Designing a minibinder for a Nocardiaceae DUF1990 domain-containing protein

Target sequence: MSVVTPPVVRQHGISDDLLALTTLTDIAYIDCHVLETTTATTRTAQQWAHAIMADVPDTIRDQLAAAWSRIELDLHPGAPDTVAGWRIALATPERVVLRANSGLGFHGELVVEVDDGTVRIATFVAMGESWTPAAWFSIVPGHLAFVRSLLERAGQRATGPAL

Starting binder: SLEEIIREEQFEVLIEMIRDLVKNRKKKSTRGKTKKRILKMHLLILSEEEQLEILKEVIKKYGSVEMVEFAKEVLKEVREVKEEEKKKEKK

Modelled complex:
């Protein structure tokens, strides 16, 4: 069996260009994961977002729901114009912006961006009036591992064997 | 291990952010304030041992007095935030 080149996912540096992706103010936290893949343009950004966080096995879906509940995200699964319950604030073929507010007093945003040869998913957290950063700190290590795994899985499915 | 890979990537991101902030210190800007806040949040997520490892990596890779002093300053501010949160837990 030939060696399948695994999708290469890594954290991306926090640059001015990354900051420019959000219109939220009072940003307190950012991360970005980049998948390098020749299949990047085979899906729109919204299709990539679905592959990353909606079209997932039940075990992963339950894990996502539990994580999002722990940080009290106000999600609307099944509603129109959402991805996995996150409201679509903007969608172009190259970029989708997903938003959800938290009962912990922050505003969450996910941005999926498709470029030639790369897919990025960026997480932005903006401080609200009653921001409680301790709860966010407690879940970040799990979040970093989870988002990497989700992006890797989505990339593998895009290049997956026909069989 | 996956945990070690994530930590190494986080360290690279944070060290580069320190470098960028030092490089642009004279351009007092809203963006610079935002980046410093984000850097502090990322450092808050790390253990004290990991925070010291960041400082060691800054010394090892760059060695400039300016970089090391900036890194020390930020870590002191992070410690102050942790002490503030500790006080809130007792209420």
């Amino acid at each position: 069996m030939s060696v399948v080149t695994p999708p290469v996912v890594r954290q991306h540096g926090i640059s001015d260009d990354l900051l420019a992706l959000t219109t939220l103010t009072d940003i307190a936290y950012i991360d970005c994961h980049v998948l390098e893949t020749t299949t990047a343009t085979t899906r729109t950004a919204q299709q990539w977002a679905h592959a990353i966080m909606a079209d997932v096995p039940d075990t992963i879906r339950d894990q996502l729901a539990a994580a999002w509940s722990r940080i009290e995200l106000d999600l609307h699964p099944g509603a129109p114009d959402t991805v996995a319950g996150w409201r679509i604030a903007l969608a172009t073929p190259e970029r989708v912006v997903l938003r959800a507010n938290s009962g912990l007093g922050f505003h969450g945003e996910l941005v999926v961006e498709v470029d030639d040869g790369t897919v990025r998913i960026a997480t932005f957290v903006a401080m609200g009036e009653s921001w409680t950063p301790a709860a966010w700190f407690s879940i970040v290590p799990g979040h970093l591992a989870f988002v990497r795994s989700l992006l890797e899985r989505a990339g593998q499915r895009a290049t997956g064997p026909a069989l | 291990s996956l945990e070690e890979i994530i930590r190494e990537e986080q360290f690279e991101v944070l060290i580069e952010m320190i470098r960028d902030l030092v490089k642009n210190r004279k351009k007092k800007s809203t963006r610079g304030k935002t980046k410093k806040r984000i850097l502090k949040m990322h450092l808050l997520i790390l253990s004290e041992e990991e925070q010291l490892e960041i400082l060691k990596e800054v010394i090892k890779k760059y060695g400039s007095v300016e970089m090391v002093e900036f890194a020390k300053e930020v870590l002191k501010e992070v410690r102050e935030v942790k002490e503030e949160e500790k006080k809130k837990e007792k209420k």

Every structure and outcome here is a prediction model's view of the interface, not a laboratory measurement.

Q: Binder L2 grazes target A145 and R148, while binder E9 and K35 form salt bridges with target R148 and D16, respectively. Is L2E+E9R+K35V a predicted improvement on the start, our first working design?

A: No, it's a large step backward. E2 pairs with target R148, but R9 only brushes target H12 and V35 rests on target I14. Losing both original salt bridges probably outweighs gaining another.

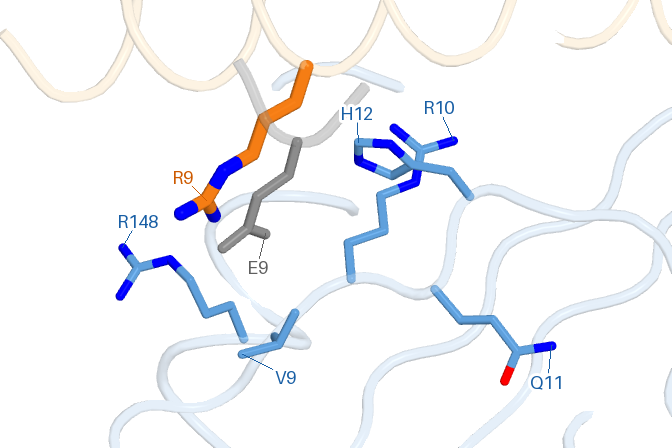
E9R beside target Q11 and R148, with the old side chain gray, the new orange and target residues blue. The close-ups each come from a single predicted structure, whose polar contacts are dashed; the text goes by what most predictions agree on, which may be fewer bonds.

Q: Binder I5 skims target R148, I6 meets target Q11, L144 and A145, and M41 lies against target A28, W131 and F137. What should I5V+I6A+M41I do to engagement?

A: Probably weaken it greatly. V5 changes little, A6 hardly reaches the target, and I41 trades target W131 for Y29. The shorter side chains may leave hydrophobic surface uncovered.

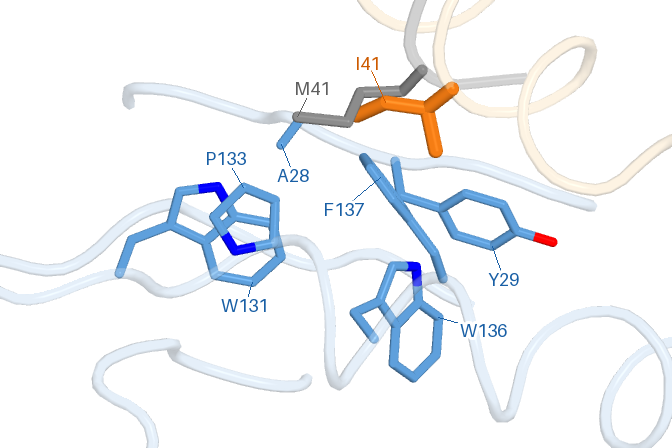
M41I among target A28, Y29, W131 and F137.

Q: Binder Q10 touches target L144, R37 hydrogen-bonds to target I27's backbone, and M41 and L44 share target F137. Does Q10H+R37V+M41I+L44Y help, hurt or do neither?

A: It is predicted to hurt. H10 hydrogen-bonds to target R10, Y44 meets target P133, and I41 keeps methionine's partners. Valine cannot supply arginine's hydrogen bond, a plausible cost.

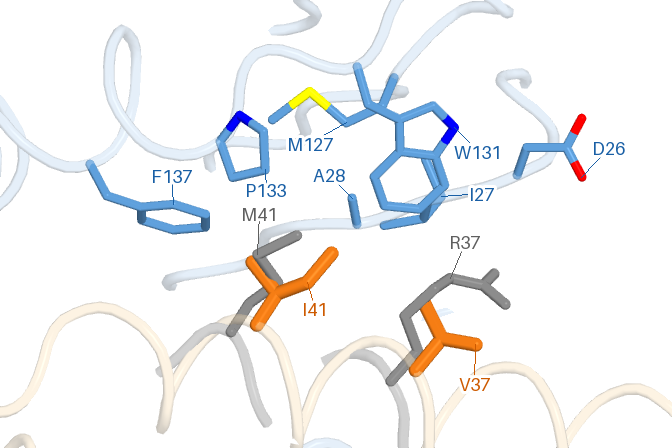
M41I and R37V near target I27, M127 and F137.

Q: Binder L2 and I6 sit by target A145, while I45 spans target Y29, F137, V140 and P141. Does L2T+I6V+I45A make a worse binder?

A: No, it is predicted to bind better and becomes the working design. T2 makes no lasting contact, V6 leans on target R148, and A45 retains target V140 and P141. Binder M41 gains target W136, I38 gains target Y29, and V81 gains target P133. Smaller side chains may let the helices settle differently, though no single mutation can be credited.

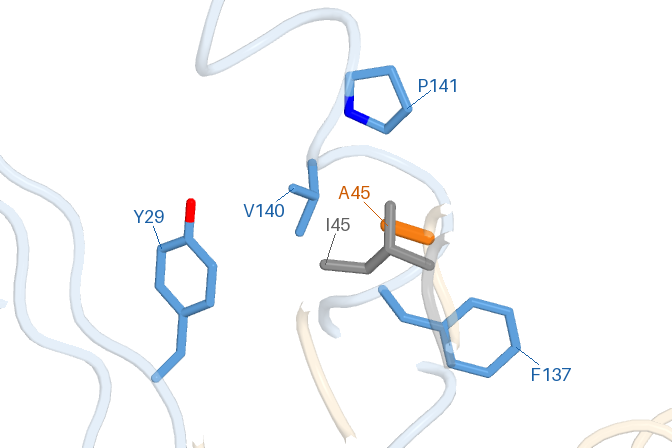
I45A facing target Y29, F137, V140 and P141.

Q: Binder E9 and R37 hydrogen-bond to the target backbone, V13 covers target G13 and I14, and I38 nestles among target I27, Y29 and I30. Does E9I+V13I+R37E+I38L improve on the working design?

A: No, predicted binding falls sharply. With no reliable placement, the new contacts are unknown, but removing both hydrogen-bonding side chains is a likely cause.

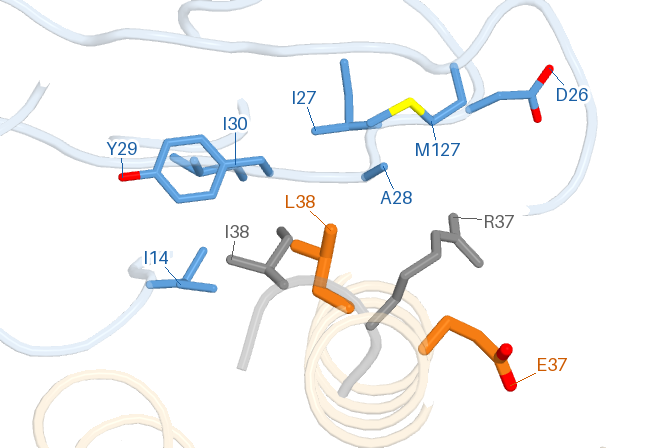
I38L and R37E beside target I27, Y29 and I30.

Q: Binder Q10 brushes target Q11 and L144, I18 has no stable target partner, and V81 in helix 4 touches target P133. What is expected of Q10Y+I18V+V81I?

A: Probably much weaker engagement. Y10 reaches target L144, but I81 leaves target P133 and binder E9 loses its backbone bond. Altered packing within the binder might be responsible.

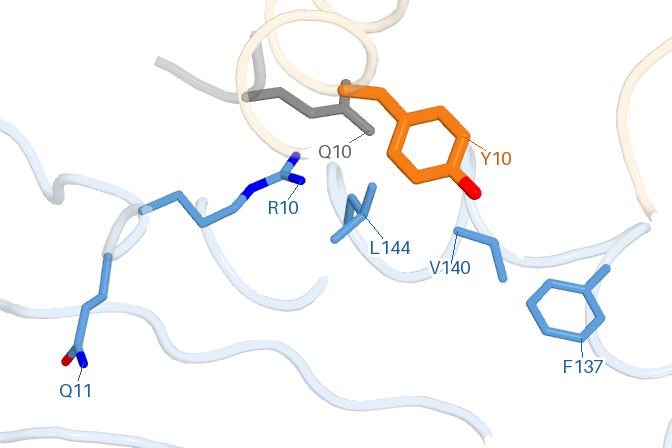
Q10Y near target Q11 and L144.

Q: Binder E9 pairs with target R148, I38 sits on target I27, Y29 and I30, and L44 meets target F137. Is E9Q+I38F+L44M helpful, harmful or neutral?

A: Very harmful in the prediction, which finds no convincing bound arrangement. Glutamine lacks the charge for a salt bridge, and phenylalanine may crowd isoleucine's site.

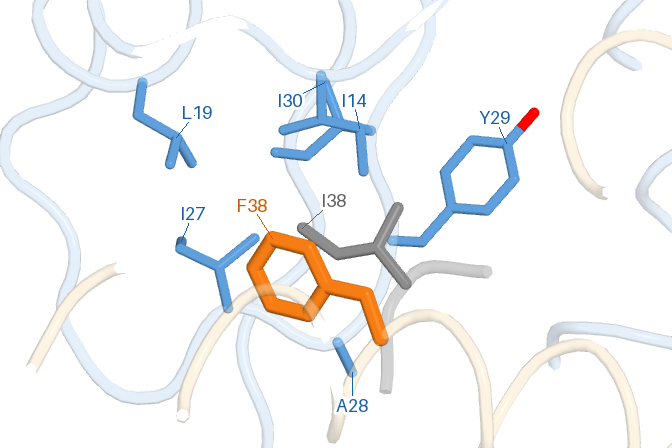
I38F among target I27, Y29 and I30.

Q: Binder V6 touches target R148, H42 hydrogen-bonds to target I30's backbone, V78 lacks a steady target contact, and E85 meets target A134 and F137. Is binding worse after V6I+H42L+V78A+E85V?

A: Yes, modelled binding is worse. The binder shifts, with I6 on target L144 and A145 and neither A78 nor V85 engaged. L42 still touches target Y29 but cannot make histidine's hydrogen bond, which may help position helix 2.

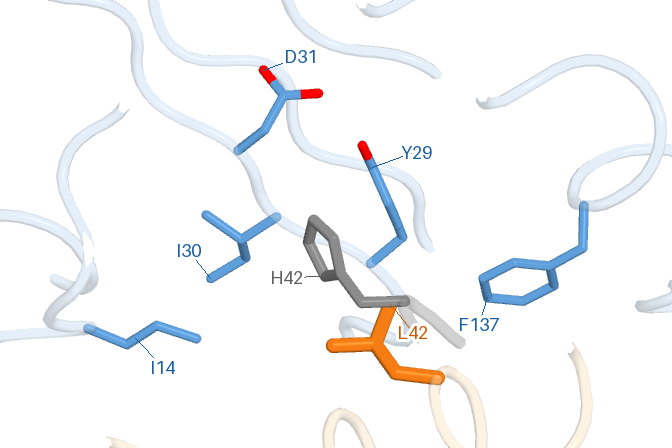
H42L beside target I14, Y29 and I30.

Q: Binder R7 and K36 make no sustained target contact, and Q10 only grazes target Q11 and L144. Is R7K+Q10Y+K36R an improvement?

A: No, it's predicted to be on par, so the working design stays. Y10 lies more fully against those target residues, apparently with little net effect, while K7 and R36 remain unengaged.

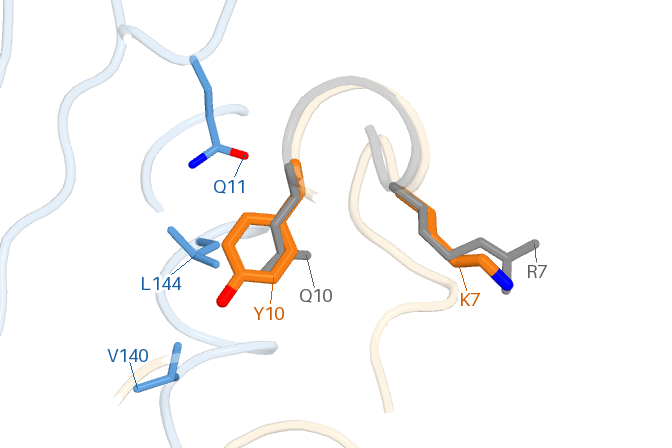
Q10Y and R7K with target Q11, V140 and L144.

Q: Binder V6 meets target R148, Q10 skims target L144, and A45 faces target V140 and P141. How should V6I+Q10F+A45I affect engagement?

A: Probably weaken it. I6 and F10 contact target L144 and I45 regains target Y29 and F137, but binder V13 leaves target G13 and I14. The added bulk seems to displace helix 1.

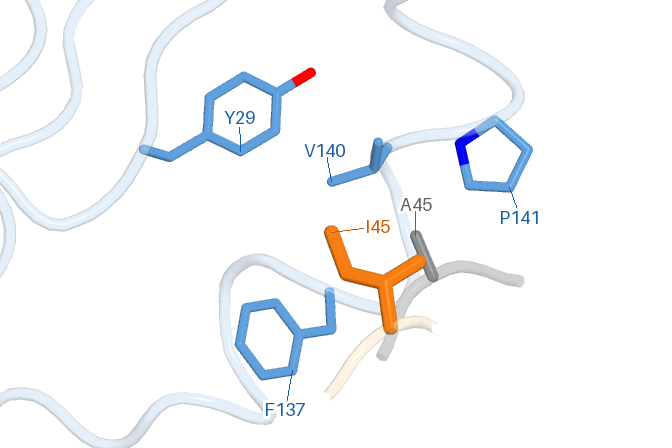
A45I facing target Y29, F137 and V140.

Q: Binder V13 rests on target G13 and I14, I38 and H42 engage target Y29 and I30, and A45 meets target V140. Does V13Y+I38R+H42Q+A45M help, hurt or do neither?

A: It badly hurts predicted binding, leaving no trustworthy pose. Charge in I38's hydrophobic site and crowding at binder position 13 are both plausible causes.

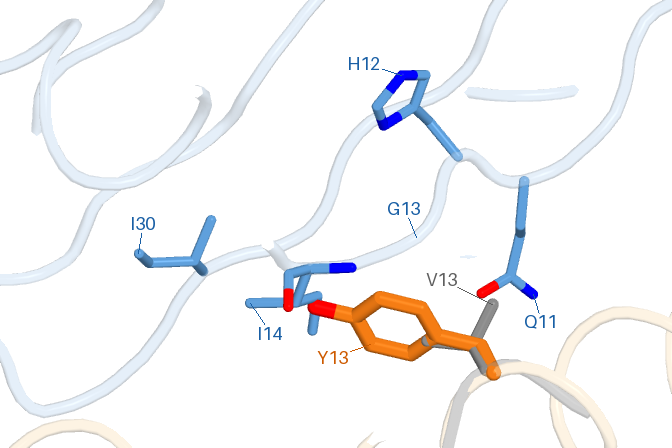
V13Y, laid onto the earlier design's pose, near target G13 and I14.

Q: Binder V6 contacts target R148, while L44 and E85 both touch target F137. Does V6I+L44N+E85R make a worse binder?

A: Yes, it is expected to bind worse. I6 adds target A145 and N44 stays on target F137, but R85 makes only glancing contact and binder V81 loses target P133. Polar asparagine and long, charged arginine may suit this nonpolar patch poorly.

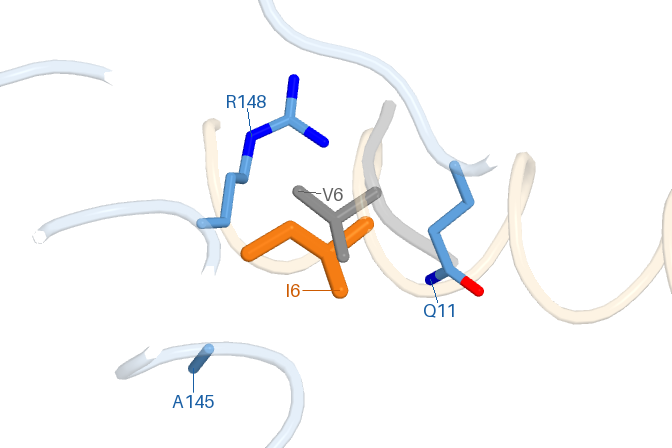
V6I near target Q11, A145 and R148.

Q: Binder R31 and T34 lie against target L19, and K88 brushes target T132. Does R31K+T34E+K88R improve on the working design?

A: No, it's a large predicted setback. K31 keeps only target D16, E34 merely skims target L19 and I27, and R88 is unengaged. Uncovering target L19 and placing a charge beside it probably contribute.

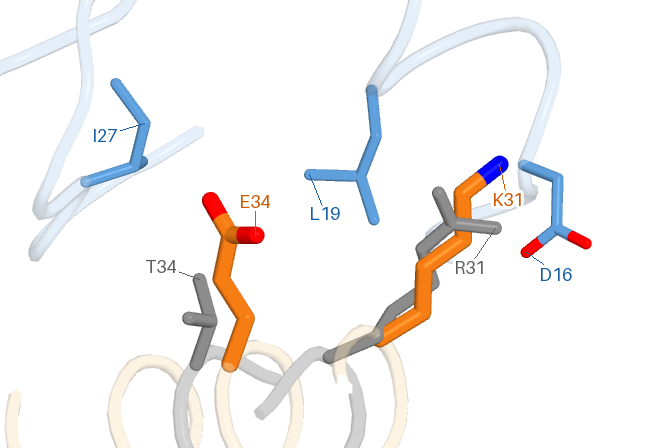
R31K and T34E beside target D16, L19 and I27.

Q: Binder M17 touches target I14, L44 and E85 share target F137, and A45 meets target V140 and P141. What follows from M17L+L44A+A45K+E85V?

A: Probably weaker engagement. L17 and A44 keep their partners, K45 hydrogen-bonds to target F137's backbone, and V85 meets target P133 and A134. These contacts don't explain the decline, though binder T34 also loses target L19.

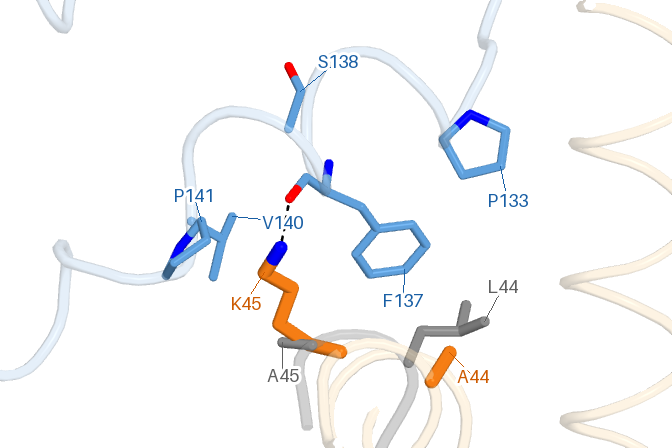
A45K and L44A near target F137, V140 and P141.

Q: Binder Q10 grazes target Q11 and L144, M17 meets target I14, K60 has no lasting target contact, and E85 touches target A134 and F137. Is Q10Y+M17L+K60E+E85V helpful, harmful or neutral?

A: It is predicted to help, and all four mutations join the working design. Y10 settles against target Q11 and L144, L17 keeps target I14, V85 keeps target A134, and E60 stays unengaged. Binder E9 and V13 also close in on target Q11. A snugger helix 1 may explain the gain, but Y10, L17 and V85 each appear in unimproved designs too, so the credit belongs to the combination.

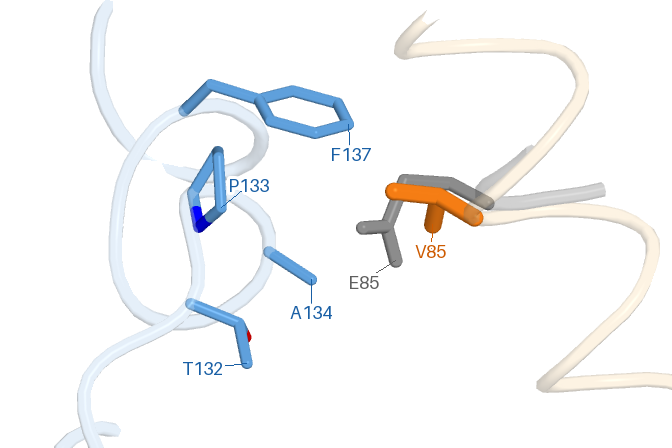
E85V beside target P133, A134 and F137.

Q: Binder V6 meets target R148, T34 touches target L19 and I27, and R37 and H42 hydrogen-bond to the target backbone. Is binding worse after V6L+T34D+R37I+H42K?

A: Yes, computed binding is far worse, and no dependable placement emerges. Helix 2 probably suffers from replacing both backbone anchors while putting aspartate beside hydrophobic residues.

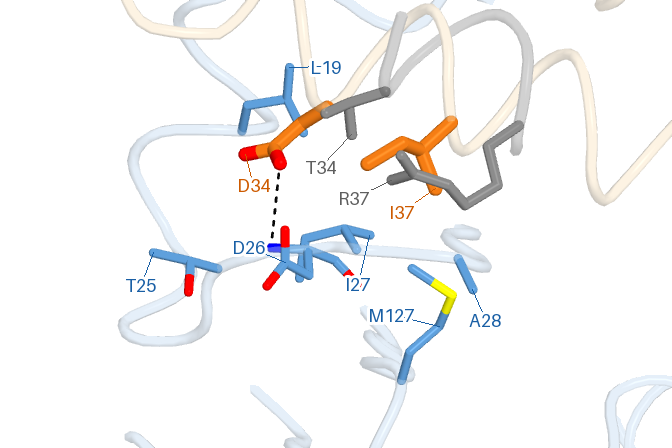
R37I and T34D near target L19, I27 and M127.

Q: Binder V6 rests on target R148, Y10 on target Q11 and L144, and V85 on target A134, while H42 bonds to target I30. Is V6P+Y10W+H42N+V85L an improvement?

A: No, it's predicted to be a long step backward. The binder moves: W10 and N42 land on target F137, L85 meets target P133, and P6 scarcely makes contact. Proline may distort helix 1, and asparagine may be too short to replace histidine's bond.

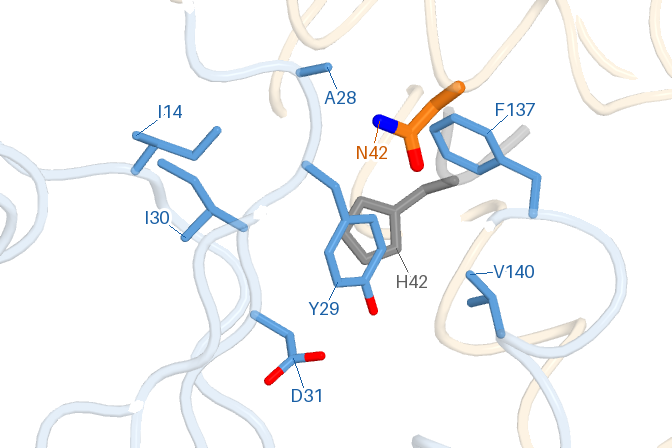
H42N among target Y29, I30 and F137.

The best design carries L2T+I6V+Q10Y+M17L+I45A+K60E+E85V. Its interface is confidently modelled, and it is predicted to bind far better than the start.

Final binder: STEEIVREEYFEVLIELIRDLVKNRKKKSTRGKTKKRILKMHLLALSEEEQLEILKEVIEKYGSVEMVEFAKEVLKEVREVKEEVKKKEKK

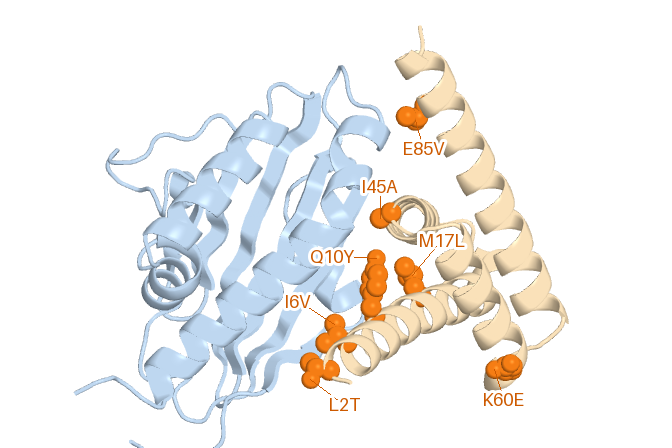
The final complex, with the target pale blue, the binder pale orange and changed side chains as orange spheres.

The predictions favor a few polar anchors around closely fitted hydrophobic side chains. Binder E9 pairs with target R148 and bonds to target Q11's backbone, K35 pairs with target D16, and R37 and H42 bond to the backbone of target I27 and I30, respectively. Every design replacing one of these fares worse, although always alongside other mutations.

On helix 2, the predictions prefer uncharged T34 by target L19, aliphatic I38 on target I27, Y29 and I30, flexible M41 among the target's aromatic rings, nonpolar L44 on target F137, and small A45 against target V140 and P141. On helix 1 they favor compact V6 and V13, and accommodate aromatic Y10 on target L144 and aliphatic L17 on target I14. Binder V81 and V85 cover target P133 and A134 from helix 4. They argue against losing the anchors, adding charge at binder positions 34 or 38, and adding bulk at 6, 13, 38 or 45.